Side-chain changes in a minibinder against an interleukin family protein

A histidine on one helix of the target, an interleukin family protein from Acanthomorphata, lay at the end of a stretch rich in arginine and lysine and formed hydrogen bonds with neighbouring acidic residues of the starting binder. That binder had 67 residues, with two helices joined by a loop, and also lay against the target's largely hydrophobic N-terminal helix. All structures and effects on binding described here were computed rather than measured.

Target sequence: MAPLSHLLSVLALFTLLAGTSSSPICNNRCCRFVESFPVRLRKLRHDFAQIKDFYEANDDLDSALLDQTVEDSIKSEFACQTIDSILDFYLKTILPKAAAGYPDDTADVKPHVLSIQEIFDQLRTDVTQCRNYFSCKKHFEIRNLTAAYDEMQNKGLFKAMGELDLFFNYIESYLASQRRV

Starting binder sequence: NFERMIIEILAEIVKEMIKIAKEQTRELYKQLREDPDSGEIQSQINQKLEDLIALEDELARLQKELQ

The two are predicted to dock like this:
């Protein structure tokens, strides 16, 4: 019976909310940030899954914002600055427009965009506070994402939001390489 | 009908649980800023994010039943 199954699921969720936390191994904030990131990434991907179809349905561009030059930068010694630059681009240009620009039929999208924005804000803070831990280089110019976005005019937002999944993969790869051996 | 009414009530309960968990998560981030080295606060944040994933999945299942 469907109501009984759902009732049992909700009751199980009540008991799981009292669940245990894993023991921390790290003794500094930057190590803890790296160790905690897989859960934050899981939440980011969960939020993106809720909005993915909307942005993919409206993206018909062939060109990419996060292209091969960006991917090469992530794999280089400039990965930290590349991630910081991409975070800045999303936080200043893309996510505010995605959160604001849907008056008609996007009420279900907005809460997930705001959740991604909140996690990105915290991620940017962690990257900034942990620059020495990550051995960030002084400066590095990546592709001008703002200019490339502007050339896409009113279609750029859908392209940029659709590329969040790719960006999540970049961050995952980078932070996995930063785990202590 | 009765089954549909129960599902609607459960969906509202889950929505309230999500709201509370989001508020608790936001408060934990504030506490982390005041005590950045706390492994306990970090662990609690991670648990709340996992709880939110499970709650949001359950809400989606309940809402699909109402279509």
């Amino acid at each position: 019976m469907a109501p009984l199954s759902h009732l049992l699921s909700v009751l199980a969720l009540f008991t799981l909310l009292a669940g245990t936390s894993s023991s921390p191994i790290c003794n500094n904030r930057c190590c803890r940030f790296v160790e905690s990131f897989p859960v934050r990434l899981r939440k980011l991907r969960h939020d993106f899954a809720q909005i993915k179809d909307f942005y993919e349905a409206n993206d018909d561009l062939d060109s990419a914002l996060l292209d091969q030059t960006v991917e090469d930068s992530i794999k280089s010694e400039f990965a930290c600055q590349t991630i910081d630059s991409i975070l800045d681009f999303y936080l200043k240009t893309i996510l505010p427009k995605a959160a604001a620009g849907y008056p008609d039929d996007t009420a279900d999208v907005k809460p997930h965009v705001l959740s991604i924005q909140e996690i990105f804000d915290q991620l940017r803070t962690d990257v900034t506070q942990c620059r020495n831990y990550f051995s960030c280089k002084k400066h590095f110019e990546i592709r001008n994402l703002t200019a490339a976005y502007d050339e896409m005019q009113n279609k750029g937002l859908f392209k940029a939001m659709g590329e969040l999944d790719l960006f999540f993969n970049y961050i995952e790869s980078y932070l996995a390489s930063q785990r202590r051996v | 009908n009765f089954e549909r009414m129960i599902i609607e009530i459960l969906a509202e309960i889950v929505k309230e649980m999500i709201k509370i968990a989001k508020e608790q998560t936001r408060e934990l981030y504030k506490q982390l800023r005041e005590d950045p080295d706390s492994g306990e606060i970090q662990s609690q944040i991670n648990q709340k994010l996992e709880d939110l994933i499970a709650l949001e999945d359950e809400l989606a299942r309940l809402q699909k039943e109402l279509q």

Each mutant was made from, and compared with, the best design at that point, called the template. All changes were in the binder.

With E50L in place, the binder was predicted to outperform the starting template by a wide margin. The glutamate, on the second helix, had rested against target V39 and formed a salt bridge with target R42. Leucine packed against both, suggesting that this spot rewarded nonpolar contact with the valine and the arginine's hydrocarbon stem more than charge pairing. Binder N46 also gained a hydrogen bond to the backbone of target S36, while binder E58 lost one to target H6. This mutant became the template.

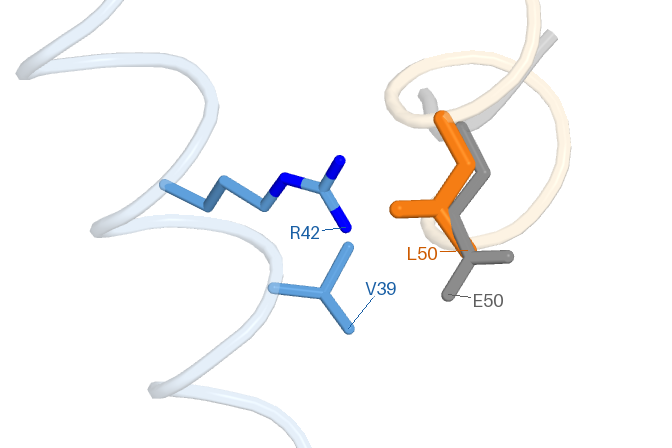
E50L beside target V39 and R42, with the old side chain in gray, the new one in orange and target residues in blue. Only one of the repeated predictions is pictured each time, with dashes for its possible hydrogen bonds; the text goes by what most predictions agree on, which may be fewer bonds.

For D57A, the likely result was worse binding. The aspartate, further along the second helix, had hydrogen-bonded to target H46, whereas alanine made no stable contact. Loss of that bond probably explained the decline, and D57 was retained.

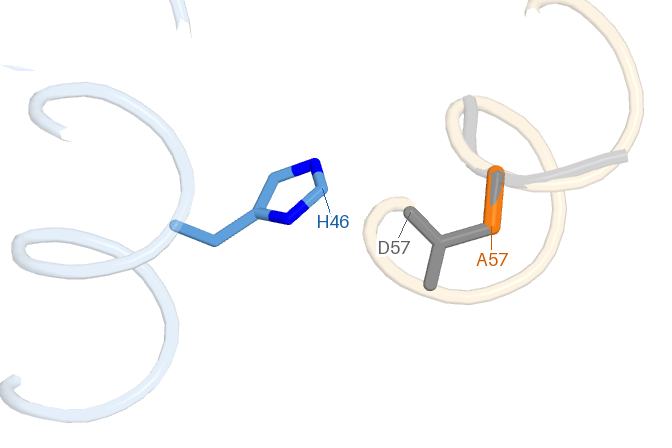
D57A shown with target H46.

Next to the template, the D37N mutant was modelled as binding equally well. This loop residue hydrogen-bonded to target R32 through its backbone, an interaction that needed no side-chain charge and persisted with asparagine. The bond from binder E58 to target H6 returned without evident benefit, and the change was not adopted.

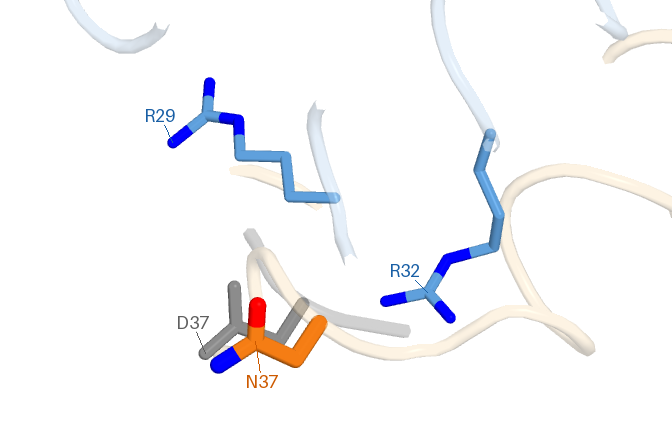
D37N shown with target R29 and R32.

The N46D mutant was likely to bind about as well as the template. On the second helix, aspartate preserved the contact with target V39 but, lacking an amide donor, lost the hydrogen bond to the backbone of target S36. New contacts from binder M17 to target L17 and from binder E58 to target H6 may have compensated. The template kept N46.

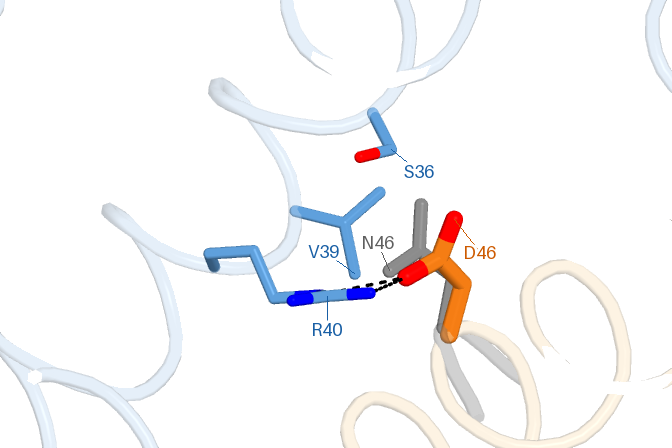
N46D shown with target S36, V39 and R40.

Predicted affinity for the mutant combining M17A, K22S and Q47E went up. On the first helix, M17 had packed against target L13 and F14, and K22 had grazed target P111; neither smaller replacement held a consistent contact. Position 47, on the second helix, had no regular partner before or after. Elsewhere, binder R33 gained a salt bridge with target E118, and binder N46 a hydrogen bond to target R40. The benefit may therefore have been indirect and could not be assigned to one change. All three entered the template.

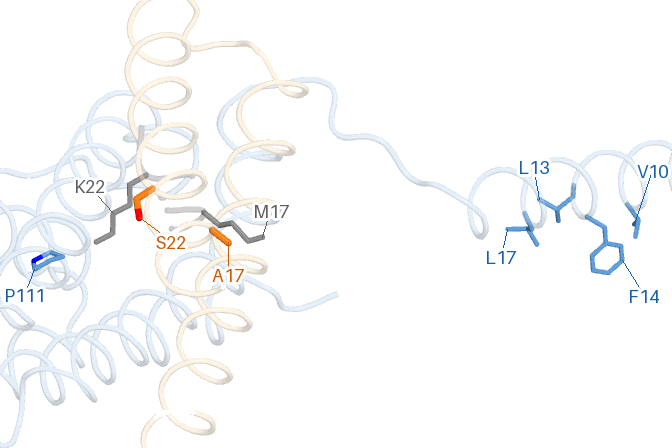
M17A and K22S shown with target V10, L13, F14, L17 and P111.

In the model, G39A appeared to leave the binder no better or worse at binding. Glycine, near the start of the second helix, had only brushed target R32, and alanine packed against it. The added methyl contact was apparently too small to matter and was not carried forward.

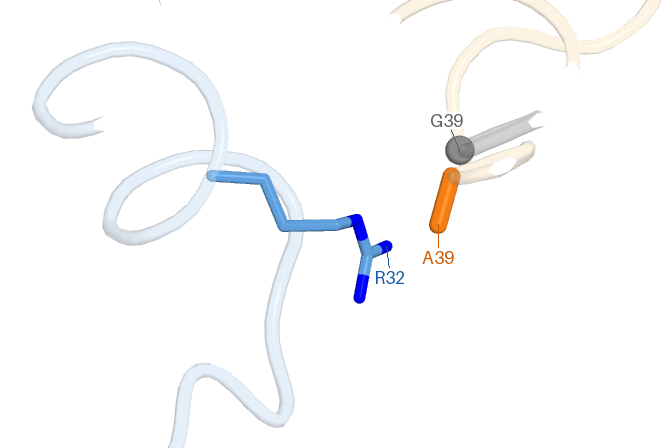
G39A shown with target R32.

With L32Q in place, the binder was predicted to underperform the template. Leucine, late in the first helix, had made marginal contact with target Q122, and glutamine only skimmed target R40 and Q122. The larger differences lay elsewhere: binder R33 lost its salt bridge, and binder N46 lost its hydrogen bonds to target S36 and R40. Binder Q42 took up contacts with those same residues, and binder L49 reached target V39. The polar replacement may have unsettled the local packing, and leucine was kept.

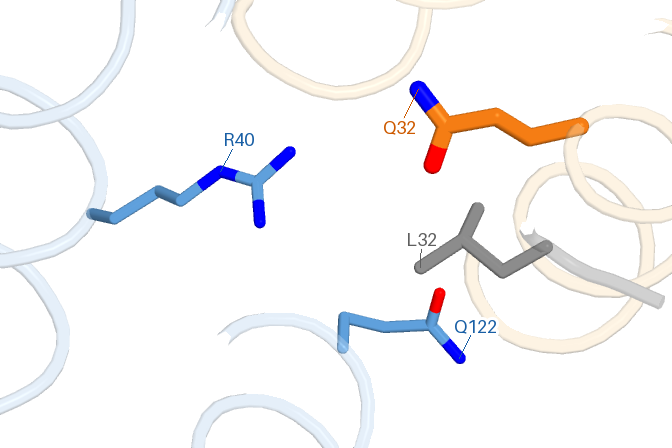
L32Q shown with target R40 and Q122.

For Y29F, R33W and I45H together, the prediction was much worse binding. On the first helix, F29 preserved the tyrosine's packing against target E118 and Q122, while W33 exchanged the salt bridge with target E118 for contact with target T125. On the second helix, position 45 went from a glancing contact with target R40 to one with target Q122. Binder N46 lost its hydrogen bonds and binder L50 parted from target R42, although binder D37 paired with target R29 and binder Q42 engaged target S36 and R40. This mutant alone could not show which change was responsible, and it was discarded.

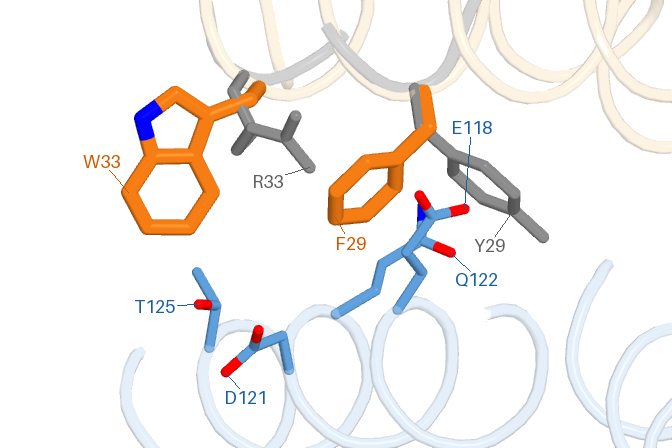
Y29F and R33W shown with target E118, D121, Q122 and T125, with the old binder laid onto the new pose.

Beside the template, the L49W mutant bound equally well in the prediction. Leucine, in the middle of the second helix, had lain against target R40 and K43, and the larger indole also reached target V39 and I119. Binder Q42 gained a hydrogen bond to target R40, but binder N46 lost its hydrogen bonds and binder E56 its salt bridge with target K43. Broader packing seemed to be offset by these polar losses, so L49 remained.

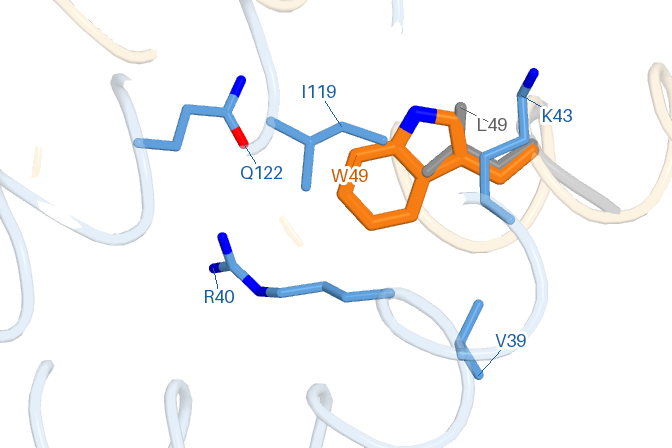
L49W shown with target V39, R40, K43, I119 and Q122, with the old binder superposed on the new pose.

The D51I mutant was expected to bind less avidly than the template. Aspartate at this second-helix position had no lasting contact with the target, whereas isoleucine packed against target L16 and L17. That seemingly favorable hydrophobic contact did not explain the result. The change was dropped.

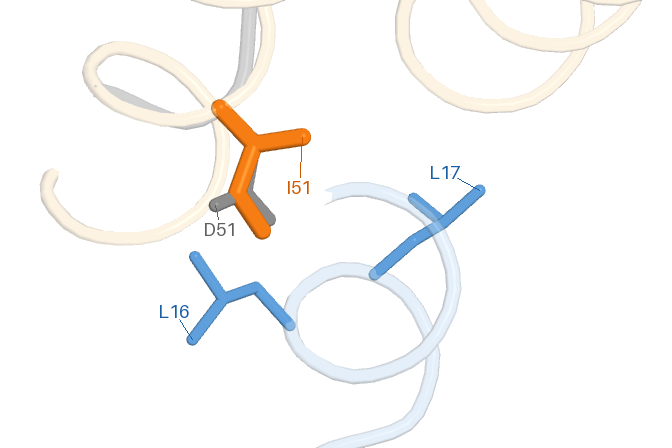
D51I shown with target L16 and L17, with the old binder laid onto the new pose.

Predicted affinity for Y29F alone rose. Phenylalanine stayed against target E118 and Q122 and additionally met target R40, which also gained packing from binder I45 and a hydrogen bond from binder Q42. Removing the hydroxyl may have let the ring and its neighbours settle around the arginine. The salt bridge from binder R33 to target E118 disappeared, so it was evidently dispensable. The earlier decline with Y29F, R33W and I45H thus probably arose from one or both of the other changes, or from the combination. Y29F joined the template.

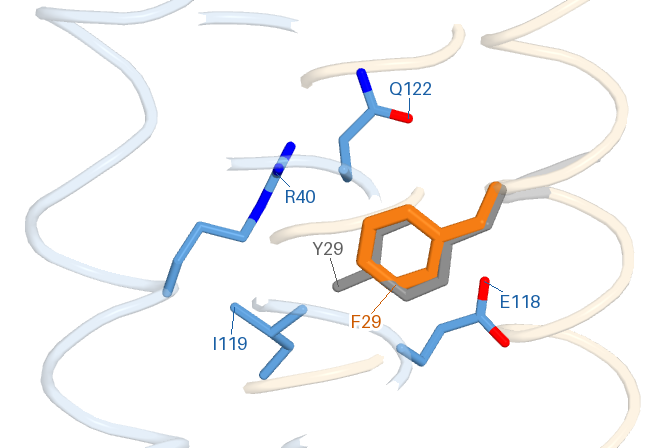
Y29F shown with target R40, E118, I119 and Q122, with the old binder superposed on the new pose.

In the model, I53L appeared to leave the binder far worse at binding. Both isomers packed against target R42, K43 and H46 from the second helix. With leucine, however, binder I45 lost contact with target R40, binder L50 with target R42, and binder D57 its hydrogen bond to target H46. Gains at binder R33, N46 and L49 did not make up the difference. Isoleucine branches closer to the backbone, and that shape may have seated the helix better for its neighbours. I53 was retained.

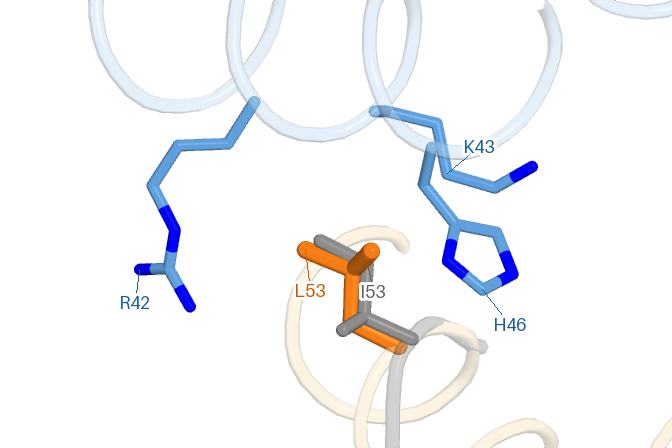
I53L shown with target R42, K43 and H46.

With L10M in place, the binder was predicted to match the template. Leucine on the first helix had rested on target H6 and L7, while methionine found no stable partner. Binder E3 and I6 also came away from target P3, and binder I7 from target H6. These losses had no apparent cost, suggesting that this end of the interface contributed little. The template was unchanged.

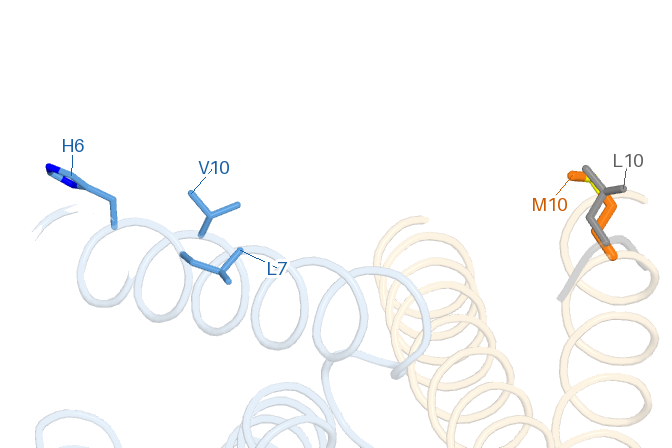
L10M shown with target H6, L7 and V10.

For N46R, L49W and I53Q together, the computed outcome was far worse binding. In the template, these second-helix residues had collectively contacted target S36, V39, R40, R42, K43 and H46. The mutant could not be placed reliably on the target, so its contacts could not be read. L49W alone had been neutral; an arginine facing a basic surface and a polar replacement for I53 were both plausible causes, but neither was tested separately. The mutant was set aside.

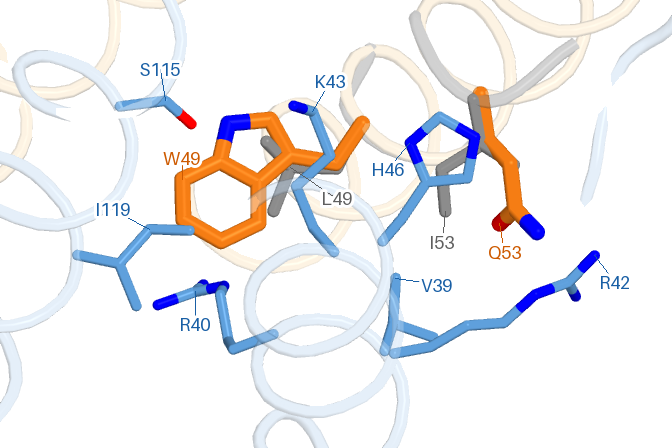
L49W and I53Q shown with target V39, R40, R42, K43, H46, S115 and I119, with the mutant laid onto the earlier design's pose.

Compared with the template, the E65N mutant was modelled as binding equally well. Glutamate near the end of the second helix had leaned on target H6, and the shorter asparagine made no persistent contact. Binder E3, I6 and I7 again lost their contacts with target P3 and H6, further suggesting that this edge mattered little. E65 was kept.

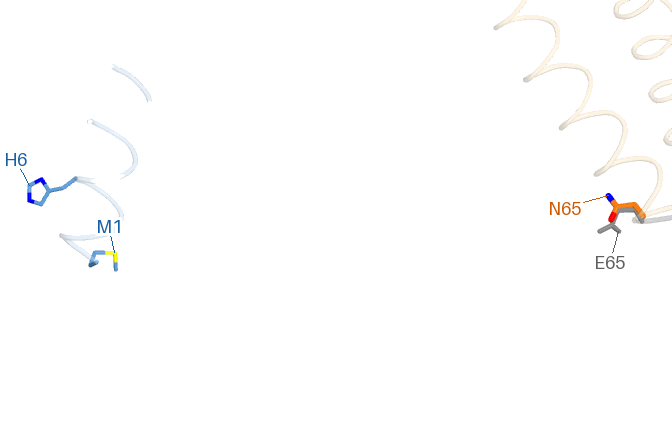
E65N shown with target M1 and H6.

The best design overall carried E50L, M17A, K22S, Q47E and Y29F. It was predicted to bind far better than the starting binder, and its interface was modelled with confidence. In this complex, binder A17 touched target F14 and binder E47 hydrogen-bonded to target S21, although neither contact had been stable when those changes were introduced.

Final binder sequence: NFERMIIEILAEIVKEAIKIASEQTRELFKQLREDPDSGEIQSQINEKLLDLIALEDELARLQKELQ

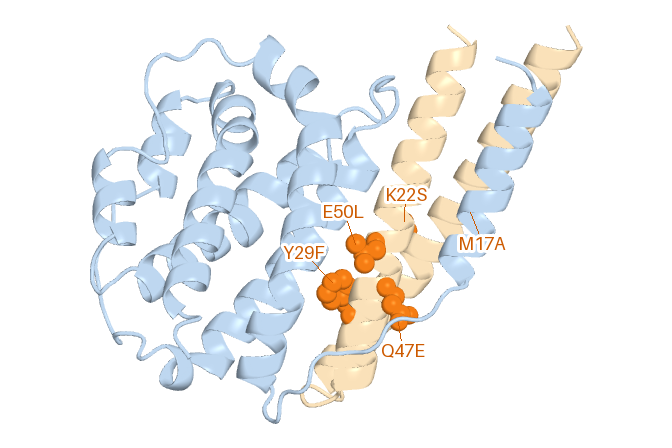
The whole final complex, with the target in pale blue, the binder in pale orange and side chains that differ from the start as orange spheres.

Taken together, the predictions favored a binder whose second helix laid well-fitted nonpolar side chains along the basic target stretch from V39 to H46. Leucine was preferred to glutamate at binder position 50 and isoleucine to leucine at 53, while leucine sufficed at 49. Around this core, they favored an aspartate at 57 able to hydrogen-bond to target H46, phenylalanine at 29 against target R40, E118 and Q122, and leucine over glutamine at 32. Binder A17, S22 and E47 were supported only as a group, and contacts near target P3 and H6 appeared to count for little. The predictions argued against altering the shape of binder I53, trimming D57 to alanine, placing isoleucine at 51, and using the combinations that contained R33W with I45H or N46R with I53Q. Added hydrophobic bulk was not enough by itself to improve predicted binding.